The target is an aminotransferase-like plant mobile domain-containing protein from Burkholderiaceae, possibly a single domain of it.

Target sequence: MYMEGYFLISPAIEKIEGPYSKDMVDPETGEPLWVDEEMVVVAPPDYPQLAAGLEIGALYRAVRRPNGSSGFLHGLDSLQEYYDWCEKLVSLVTNGKKLKERPNNEVEWSNQLSGLVEDSEKYPETGGRGPFWELLRYGLRGMTFGPVVCQRLAADFRKWQSAAHALDDSNFSGWYSHIWSTFAMADEAGIVTYGWCWTEDMEPKLGIETLKLFED

Starting minibinder: MEPLIHLFKDVDPEFVQQSIRELLEAAERGDEKAIEEVLRKLFKEAGKEPSEGELAHLIEFVFVMYEKSQ

Here is the predicted structure of the unmutated complex.
Amino acid sequence: MYMEGYFLISPAIEKIEGPYSKDMVDPETGEPLWVDEEMVVVAPPDYPQLAAGLEIGALYRAVRRPNGSSGFLHGLDSLQEYYDWCEKLVSLVTNGKKLKERPNNEVEWSNQLSGLVEDSEKYPETGGRGPFWELLRYGLRGMTFGPVVCQRLAADFRKWQSAAHALDDSNFSGWYSHIWSTFAMADEAGIVTYGWCWTEDMEPKLGIETLKLFED
Amino acid sequence: MEPLIHLFKDVDPEFVQQSIRELLEAAERGDEKAIEEVLRKLFKEAGKEPSEGELAHLIEFVFVMYEKSQ
């Protein structure tokens, strides 16, 4: 049994009226709406900034591209490589900060790592959240990044791209480019959900009832 | 298209720019096979071999970025 990481991208979303129902169908085709795309409810009540640009509890339909689903998993070969990439990203944007010792718990690791980019005097407009903060903190928790956060993360990638190139590390740059393209596709109009799933036991799906696929 | 330029930073910039024009023209036609062919040439010029998942992601990226430019 293996865990694989994924980014699920919806490059555009539209709010829909009323509560979600598994019986919802396309009135012209009769096909179930949940078959062709994911409906996303951003419901992290403790972190309304993560859902900025969305209404908490509202239902949204991911706009389907003509030739595929609303988003896909790419480029994550192992959880260890993702940890290493995140720590190198933090070192880059903090001029060398790193964890003294990597926690063996993903939640604790992400909390400590995102903490390294926090500075309330340097980043007052976000309450102290520095570059890539939402990705570093929530990237492994199956949370949905709303349009405001996606736009900010895309801008962070654009801002730091020259420093990332200067590392002269093709593996780091590959991950940088692929994750950047994910948020660039969403930008101010879309959403991104990131998570890990077992390759044998789970199919990645985005829907209102599945937003929390990776909670205990 | 900046994430794609970053990915191919070590490739001749003129070749990358021409490839981007070809990608956007192919996206306008809806020609997924042509997009894949241009991307494979970019990877070859970079001395890299893409995975199928990497190609699928970048094909989607090209279509999305074309659509956003409309």
């Amino acid at each position: 049994m293996y865990m694989e990481g994924y980014f699920l991208i919806s490059p555009a979303i539209e709010k829909i009226e009323g509560p979600y129902s598994k019986d919802m169908v396309d009135p012209e085709t009769g096909e179930p709406l949940w078959v062709d795309e994911e409906m996303v409810v951003v419901a992290p009540p403790d972190y309304p900034q993560l859902a900025a640009g969305l209404e908490i509890g509202a239902l949204y339909r991911a706009v389907r591209r003509p030739n595929g689903s609303s988003g896909f998993l790419h480029g994550l070969d192992s959880l260890q490589e993702y940890y290493d990439w995140c720590e190198k990203l933090v070192s880059l944007v903090t001029n060398g900060k790193k964890l003294k010792e990597r926690p063996n718990n993903e939640v604790e690791w992400s909390n400590q790592l995102s903490g390294l980019v926090e500075d309330s005097e340097k980043y007052p407009e976000t309450g102290g959240r520095g570059p890539f903060w939402e990705l570093l903190r929530y990237g492994l928790r199956g949370m949905t990044f709303g349009p405001v956060v996606c736009q900010r993360l895309a801008a962070d990638f654009r801002k730091w791209q020259s420093a990332a190139h200067a590392l002269d590390d093709s593996n780091f740059s590959g991950w940088y480019s692929h994750i950047w393209s994910t948020f660039a596709m969403a930008d101010e109009a879309g959403i991104v959900t990131y998570g890990w799933c077992w390759t044998e036991d789970m199919e990645p799906k985005l829907g209102i009832e599945t937003l929390k696929l990776f909670e205990d | 298209m900046e994430p794609l330029i970053h990915l191919f930073k070590d490739v001749d910039p003129e070749f990358v720019q021409q490839s981007i024009r070809e990608l956007l023209e192919a996206a306008e036609r809806g020609d997924e096979k042509a997009i894949e062919e241009v991307l494979r040439k970019l990877f070859k010029e970079a001395g890299k071999e893409p995975s199928e998942g990497e190609l699928a992601h970048l094909i989607e990226f090209v279509f999305v970025m074309y659509e956003k430019s409309q």

None of these binders has been made or tested, and all structures and binding effects are computed predictions.

## Step 1: K9P

The binder's Lys9, in the loop after helix 1, rests against the target's His165. Swapping it for proline reduces predicted binding. Pro9 still reaches His165, but the backbone hydrogen bond from binder Leu7 to target Ser177 disappears, perhaps because proline constrains the end of the helix. Lys9 stays.

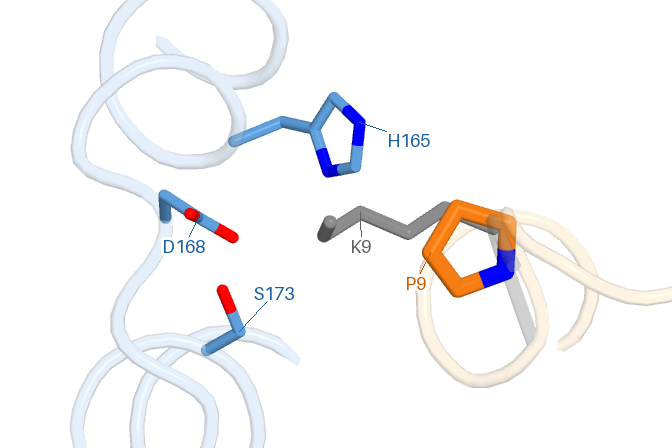
K9P near target His165, Asp168 and Ser173, with the old side chain gray, the new one orange and target residues blue. Dashes in these pictures mark polar contacts in a single prediction; the description keeps to bonds found in a majority of the models.

## Step 2: K68V

Binder Lys68, on helix 4, lies against target Met185 and hydrogen-bonds to its backbone. With valine here, the predicted effect is strongly negative. No reliable bound arrangement emerges, plausibly because valine has neither lysine's reach nor its hydrogen-bonding tip. The swap is dropped.

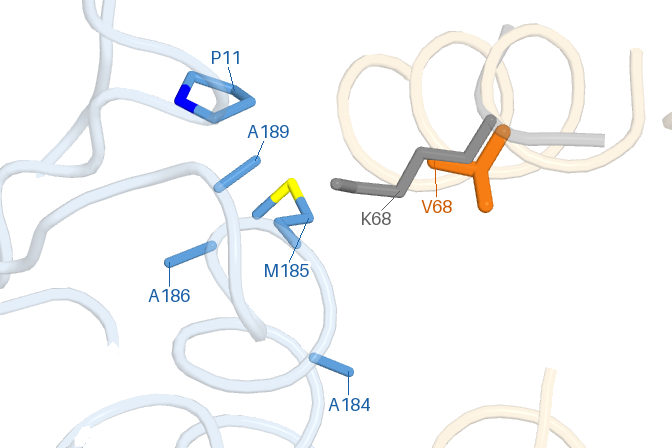
K68V overlaid on the earlier pose, near target Pro11, Ala184, Met185, Ala186 and Ala189.

## Step 3: E2R

On helix 1, binder Glu2 sits against target Arg158 and Trp180 and forms a salt bridge with the arginine. Arginine in its place comes out far behind in the prediction. The binder cannot be placed with confidence, probably because the salt bridge is gone and like charges would now face each other. Glu2 is kept.

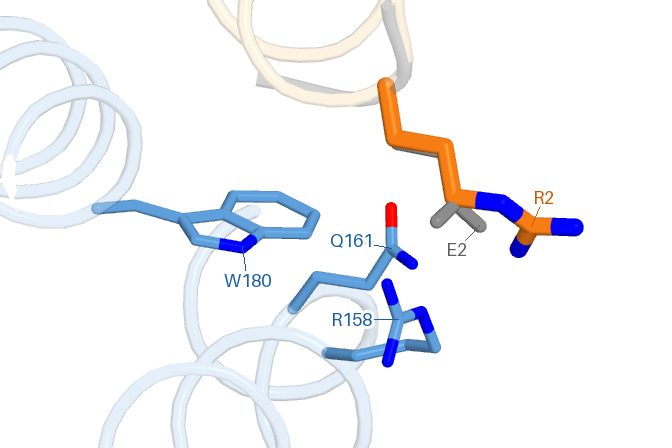
E2R overlaid on the earlier pose, near target Arg158, Gln161 and Trp180.

## Step 4: E32L

Binder Glu32, on helix 3, has no consistent contact with the target. Leucine here is predicted to be very harmful and is discarded. The binding mode becomes uncertain, which the contacts do not explain.

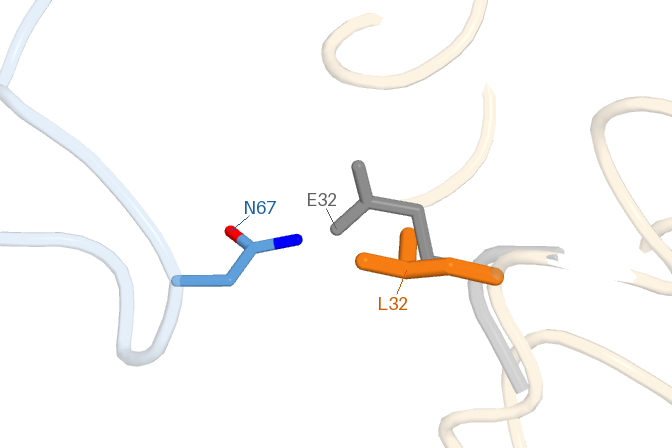
E32L overlaid on the earlier pose, shown with target Asn67.

## Step 5: E67A

Binder Glu67, on helix 4, only grazes target Pro66. When it becomes alanine, the modelled interface deteriorates. Ala67 makes no lasting contact, and the swap may also remove a favorable negative charge near target Arg65. The starting sequence remains the best design so far.

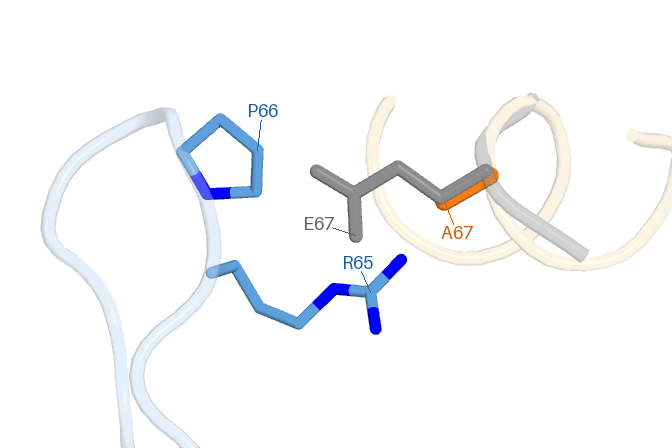
E67A near target Arg65 and Pro66.

## Step 6: L58E

Binder Leu58, also on helix 4, leans on target His178. Glutamate here sharply reduces predicted binding. Glu58 merely brushes target Leu73, while binder Leu7 lets go of Ser177 and binder Glu54 loses its hydrogen bond to His178. Binder Lys68 gains a hydrogen bond to the Ala184 backbone and a salt bridge with Asp187, but these do not compensate. A charge at this formerly hydrophobic position seems to shift the binder's seating, and Leu58 stays.

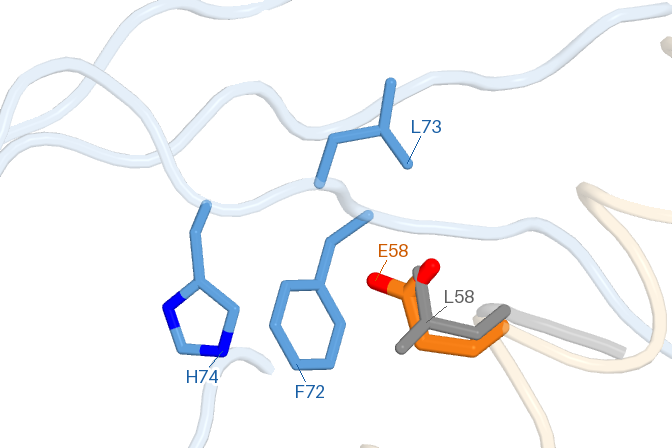
L58E near target Phe72, Leu73 and His74, with the old binder overlaid on the new pose.

## Step 7: P3L

Binder Pro3, at the start of helix 1, nestles against target Trp180 and Ser181. The predicted effect of leucine is strongly negative. Leu3 touches the same residues, and binder Glu60 and Val64 pick up target Phe72, but the Leu7 hydrogen bond to Ser177 and the Glu54 contacts with His178 are lost. Proline's compact, rigid ring may seat the helix in a way that leucine cannot, so Pro3 is retained.

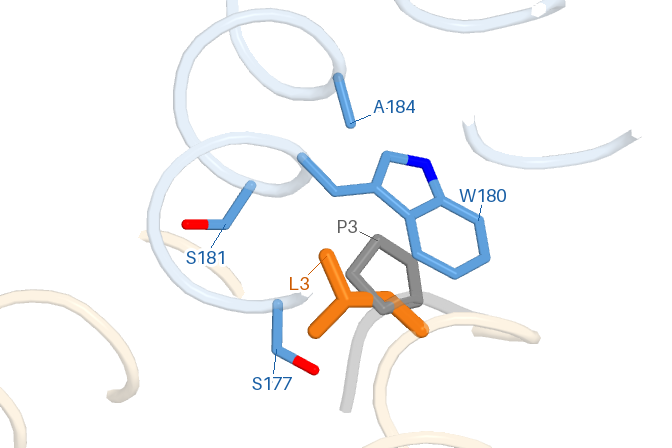
P3L near target Ser177, Trp180, Ser181 and Ala184.

## Step 8: E2F

This swap puts phenylalanine in place of binder Glu2, the residue paired with target Arg158 beside Trp180. It falls far behind in the prediction and is set aside. No dependable complex is found. An aromatic ring could in principle stack on either target side chain, but that apparently does not replace the charge pair.

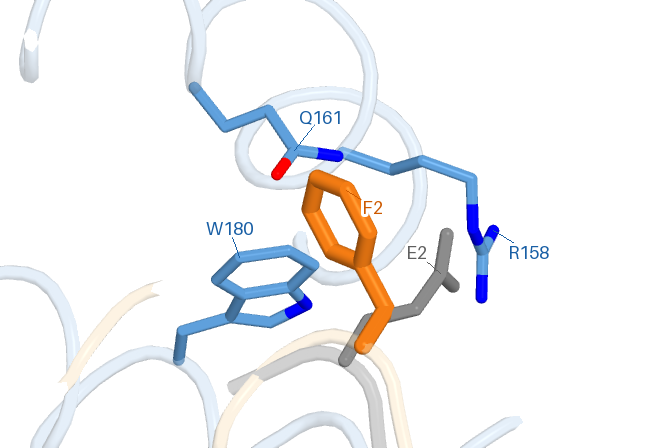
E2F overlaid on the earlier pose, near target Arg158, Gln161 and Trp180.

## Step 9: E2L

Leucine now replaces binder Glu2 against target Arg158 and Trp180. Predicted binding is greatly reduced, so the glutamate stays. The binder's position is again uncertain, suggesting that similar bulk without the charge is not enough.

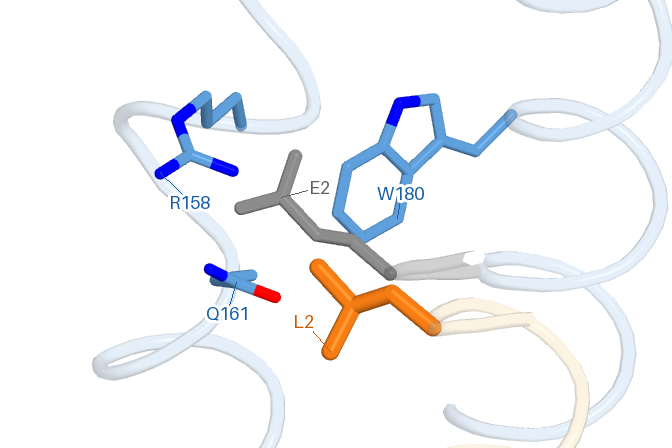
E2L near target Arg158, Gln161 and Trp180.

## Step 10: E32I

Binder Glu32, which has no regular partner on the target, becomes isoleucine. The modelled interface deteriorates badly, and the swap is rejected. As with leucine, no convincing pose remains. The contacts offer no reason, though both swaps remove a charge and add a hydrophobic group that may be exposed.

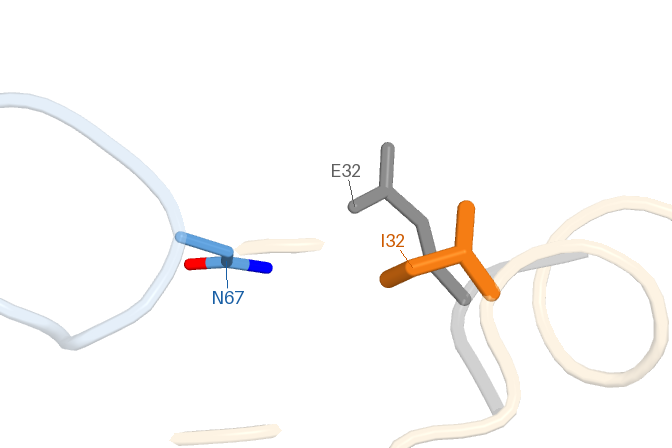
E32I overlaid on the earlier pose, shown with target Asn67.

## Step 11: E2N

Asparagine, shorter and neutral but still polar, replaces binder Glu2 at target Arg158 and Trp180. This is predicted to be very harmful. The binder finds no well-defined placement, so hydrogen-bonding ability alone seems unable to stand in for the salt bridge. The starting sequence is still the best design so far.

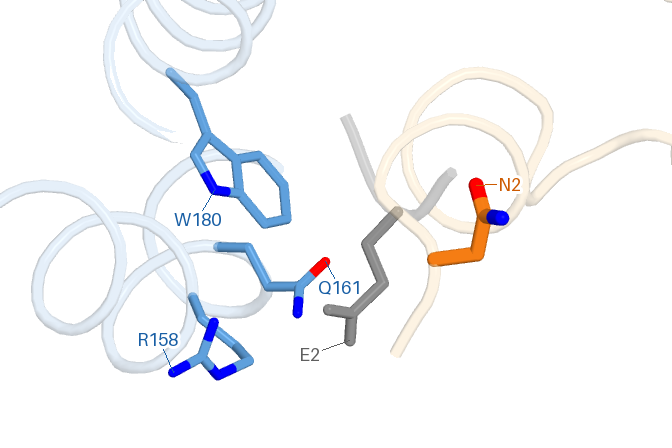
E2N near target Arg158, Gln161 and Trp180.

## Step 12: G53E

Binder Gly53, on helix 4, makes only glancing contact with target His74. With glutamate here, predicted binding is improved, and this becomes the best design so far.

Glu53 itself only skims His74 and Gly75, but the helix's other contacts rearrange. Binder His57 takes over target His178 from Glu54 and Leu58, binder Glu60 meets target Phe72, and binder Glu67 settles against target Pro66. Glutamate favors a helix more than glycine does, so the gain may come from a steadier, better seated helix 4.

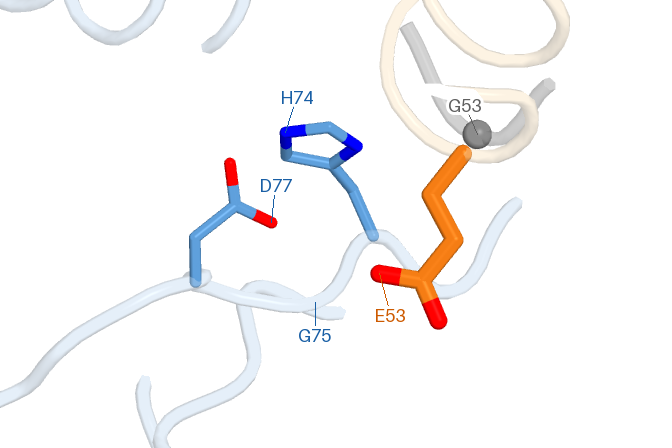
G53E near target His74, Gly75 and Asp77.

## Step 13: H6F

In the design carrying Glu53, binder His6 on helix 1 lies among target Gln161, His165, Tyr176 and Trp180. Phenylalanine comes out ahead in the prediction and joins Glu53 in the best design so far. Phe6 keeps those contacts and also reaches Ala164, Ser173 and Ser177. The slightly larger, nonpolar ring probably fills this partly aromatic pocket better and costs less to take out of water.

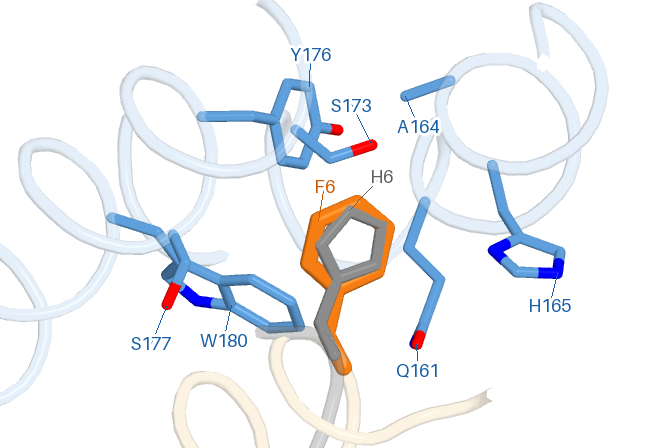
H6F among target Gln161, Ala164, His165, Ser173, Tyr176, Ser177 and Trp180.

## Step 14: E2V

With Phe6 and Glu53 in place, binder Glu2 still contacts target Trp180 and pairs with Arg158. Swapping it for valine has a large negative predicted effect and is not kept. The pose can no longer be trusted, suggesting that the gains elsewhere have not made the salt bridge dispensable.

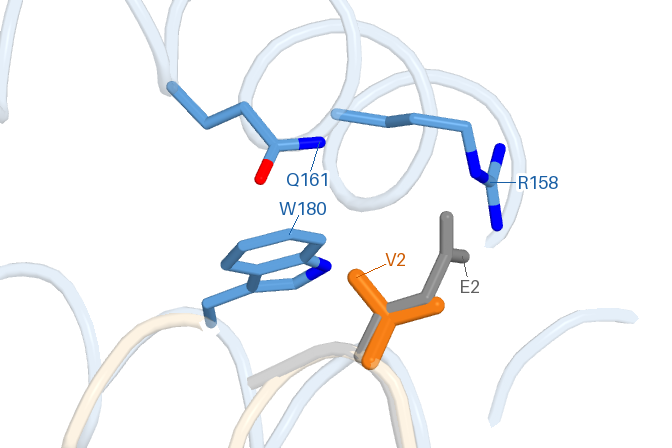
E2V overlaid on the earlier pose, near target Arg158, Gln161 and Trp180.

## Step 15: D10L

Binder Asp10, in the loop after helix 1, lightly touches target His165. Leucine here greatly reduces predicted binding and is discarded. No credible bound structure results. So slight a contact hardly explains this, though aspartate may help shape the loop.

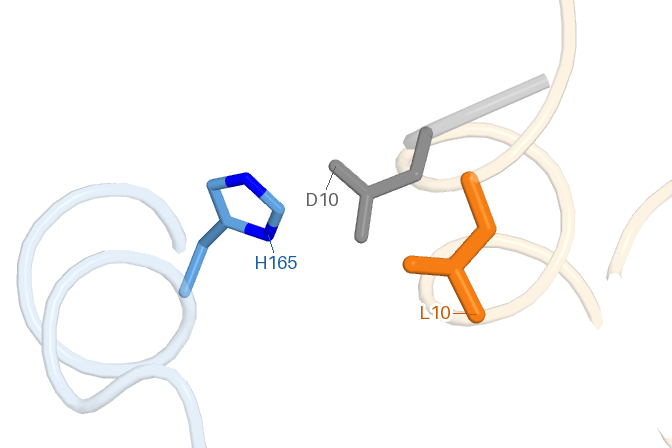
D10L overlaid on the earlier pose, near target His165.

## What the predictions favor

The best design overall carries G53E and H6F. It comes out far ahead of the start in the prediction, with a confidently modelled interface.

Final sequence: MEPLIFLFKDVDPEFVQQSIRELLEAAERGDEKAIEEVLRKLFKEAGKEPSEEELAHLIEFVFVMYEKSQ

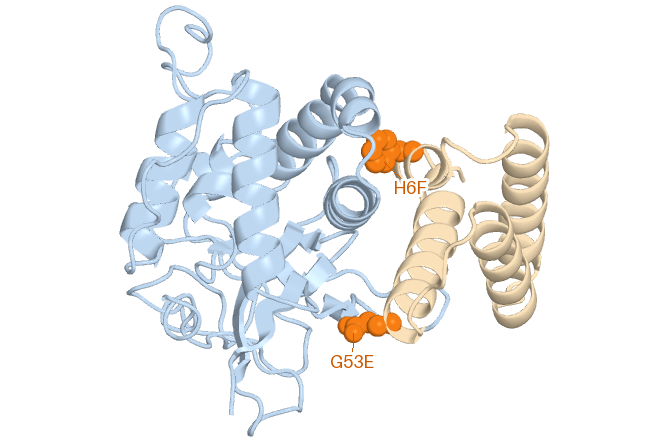
The final complex, with the target pale blue, the binder pale orange and side chains that differ from the start as orange spheres.

On binder helix 1, the predictions favor glutamate at position 2 to pair with target Arg158, proline at 3 against Trp180 and Ser181, and phenylalanine at 6 in the pocket lined by His165, Tyr176 and Trp180.

On helix 4, they favor glutamate over glycine at 53. In the final model it hydrogen-bonds to the backbone of target Gly75, although it sits close to the like-charged Asp77. Glutamate also suits 67, which ends up sharing salt bridges to target Arg65 with binder Glu60. Lysine suits 68, reaching the backbones of target Pro11 and Met185. Binder His57 hydrogen-bonds to target His74 and Ser181, while binder Phe61 and Val64 provide nonpolar cover for Met185, though none of these was varied.

The predictions argue against removing the negative charge at binder position 2, shortening the side chains at 67 or 68, or putting leucine at 3, proline at 9 or glutamate at 58. They also disfavor the hydrophobic replacements tried for binder Asp10 and Glu32, so a residue with little or no target contact is not necessarily free to change.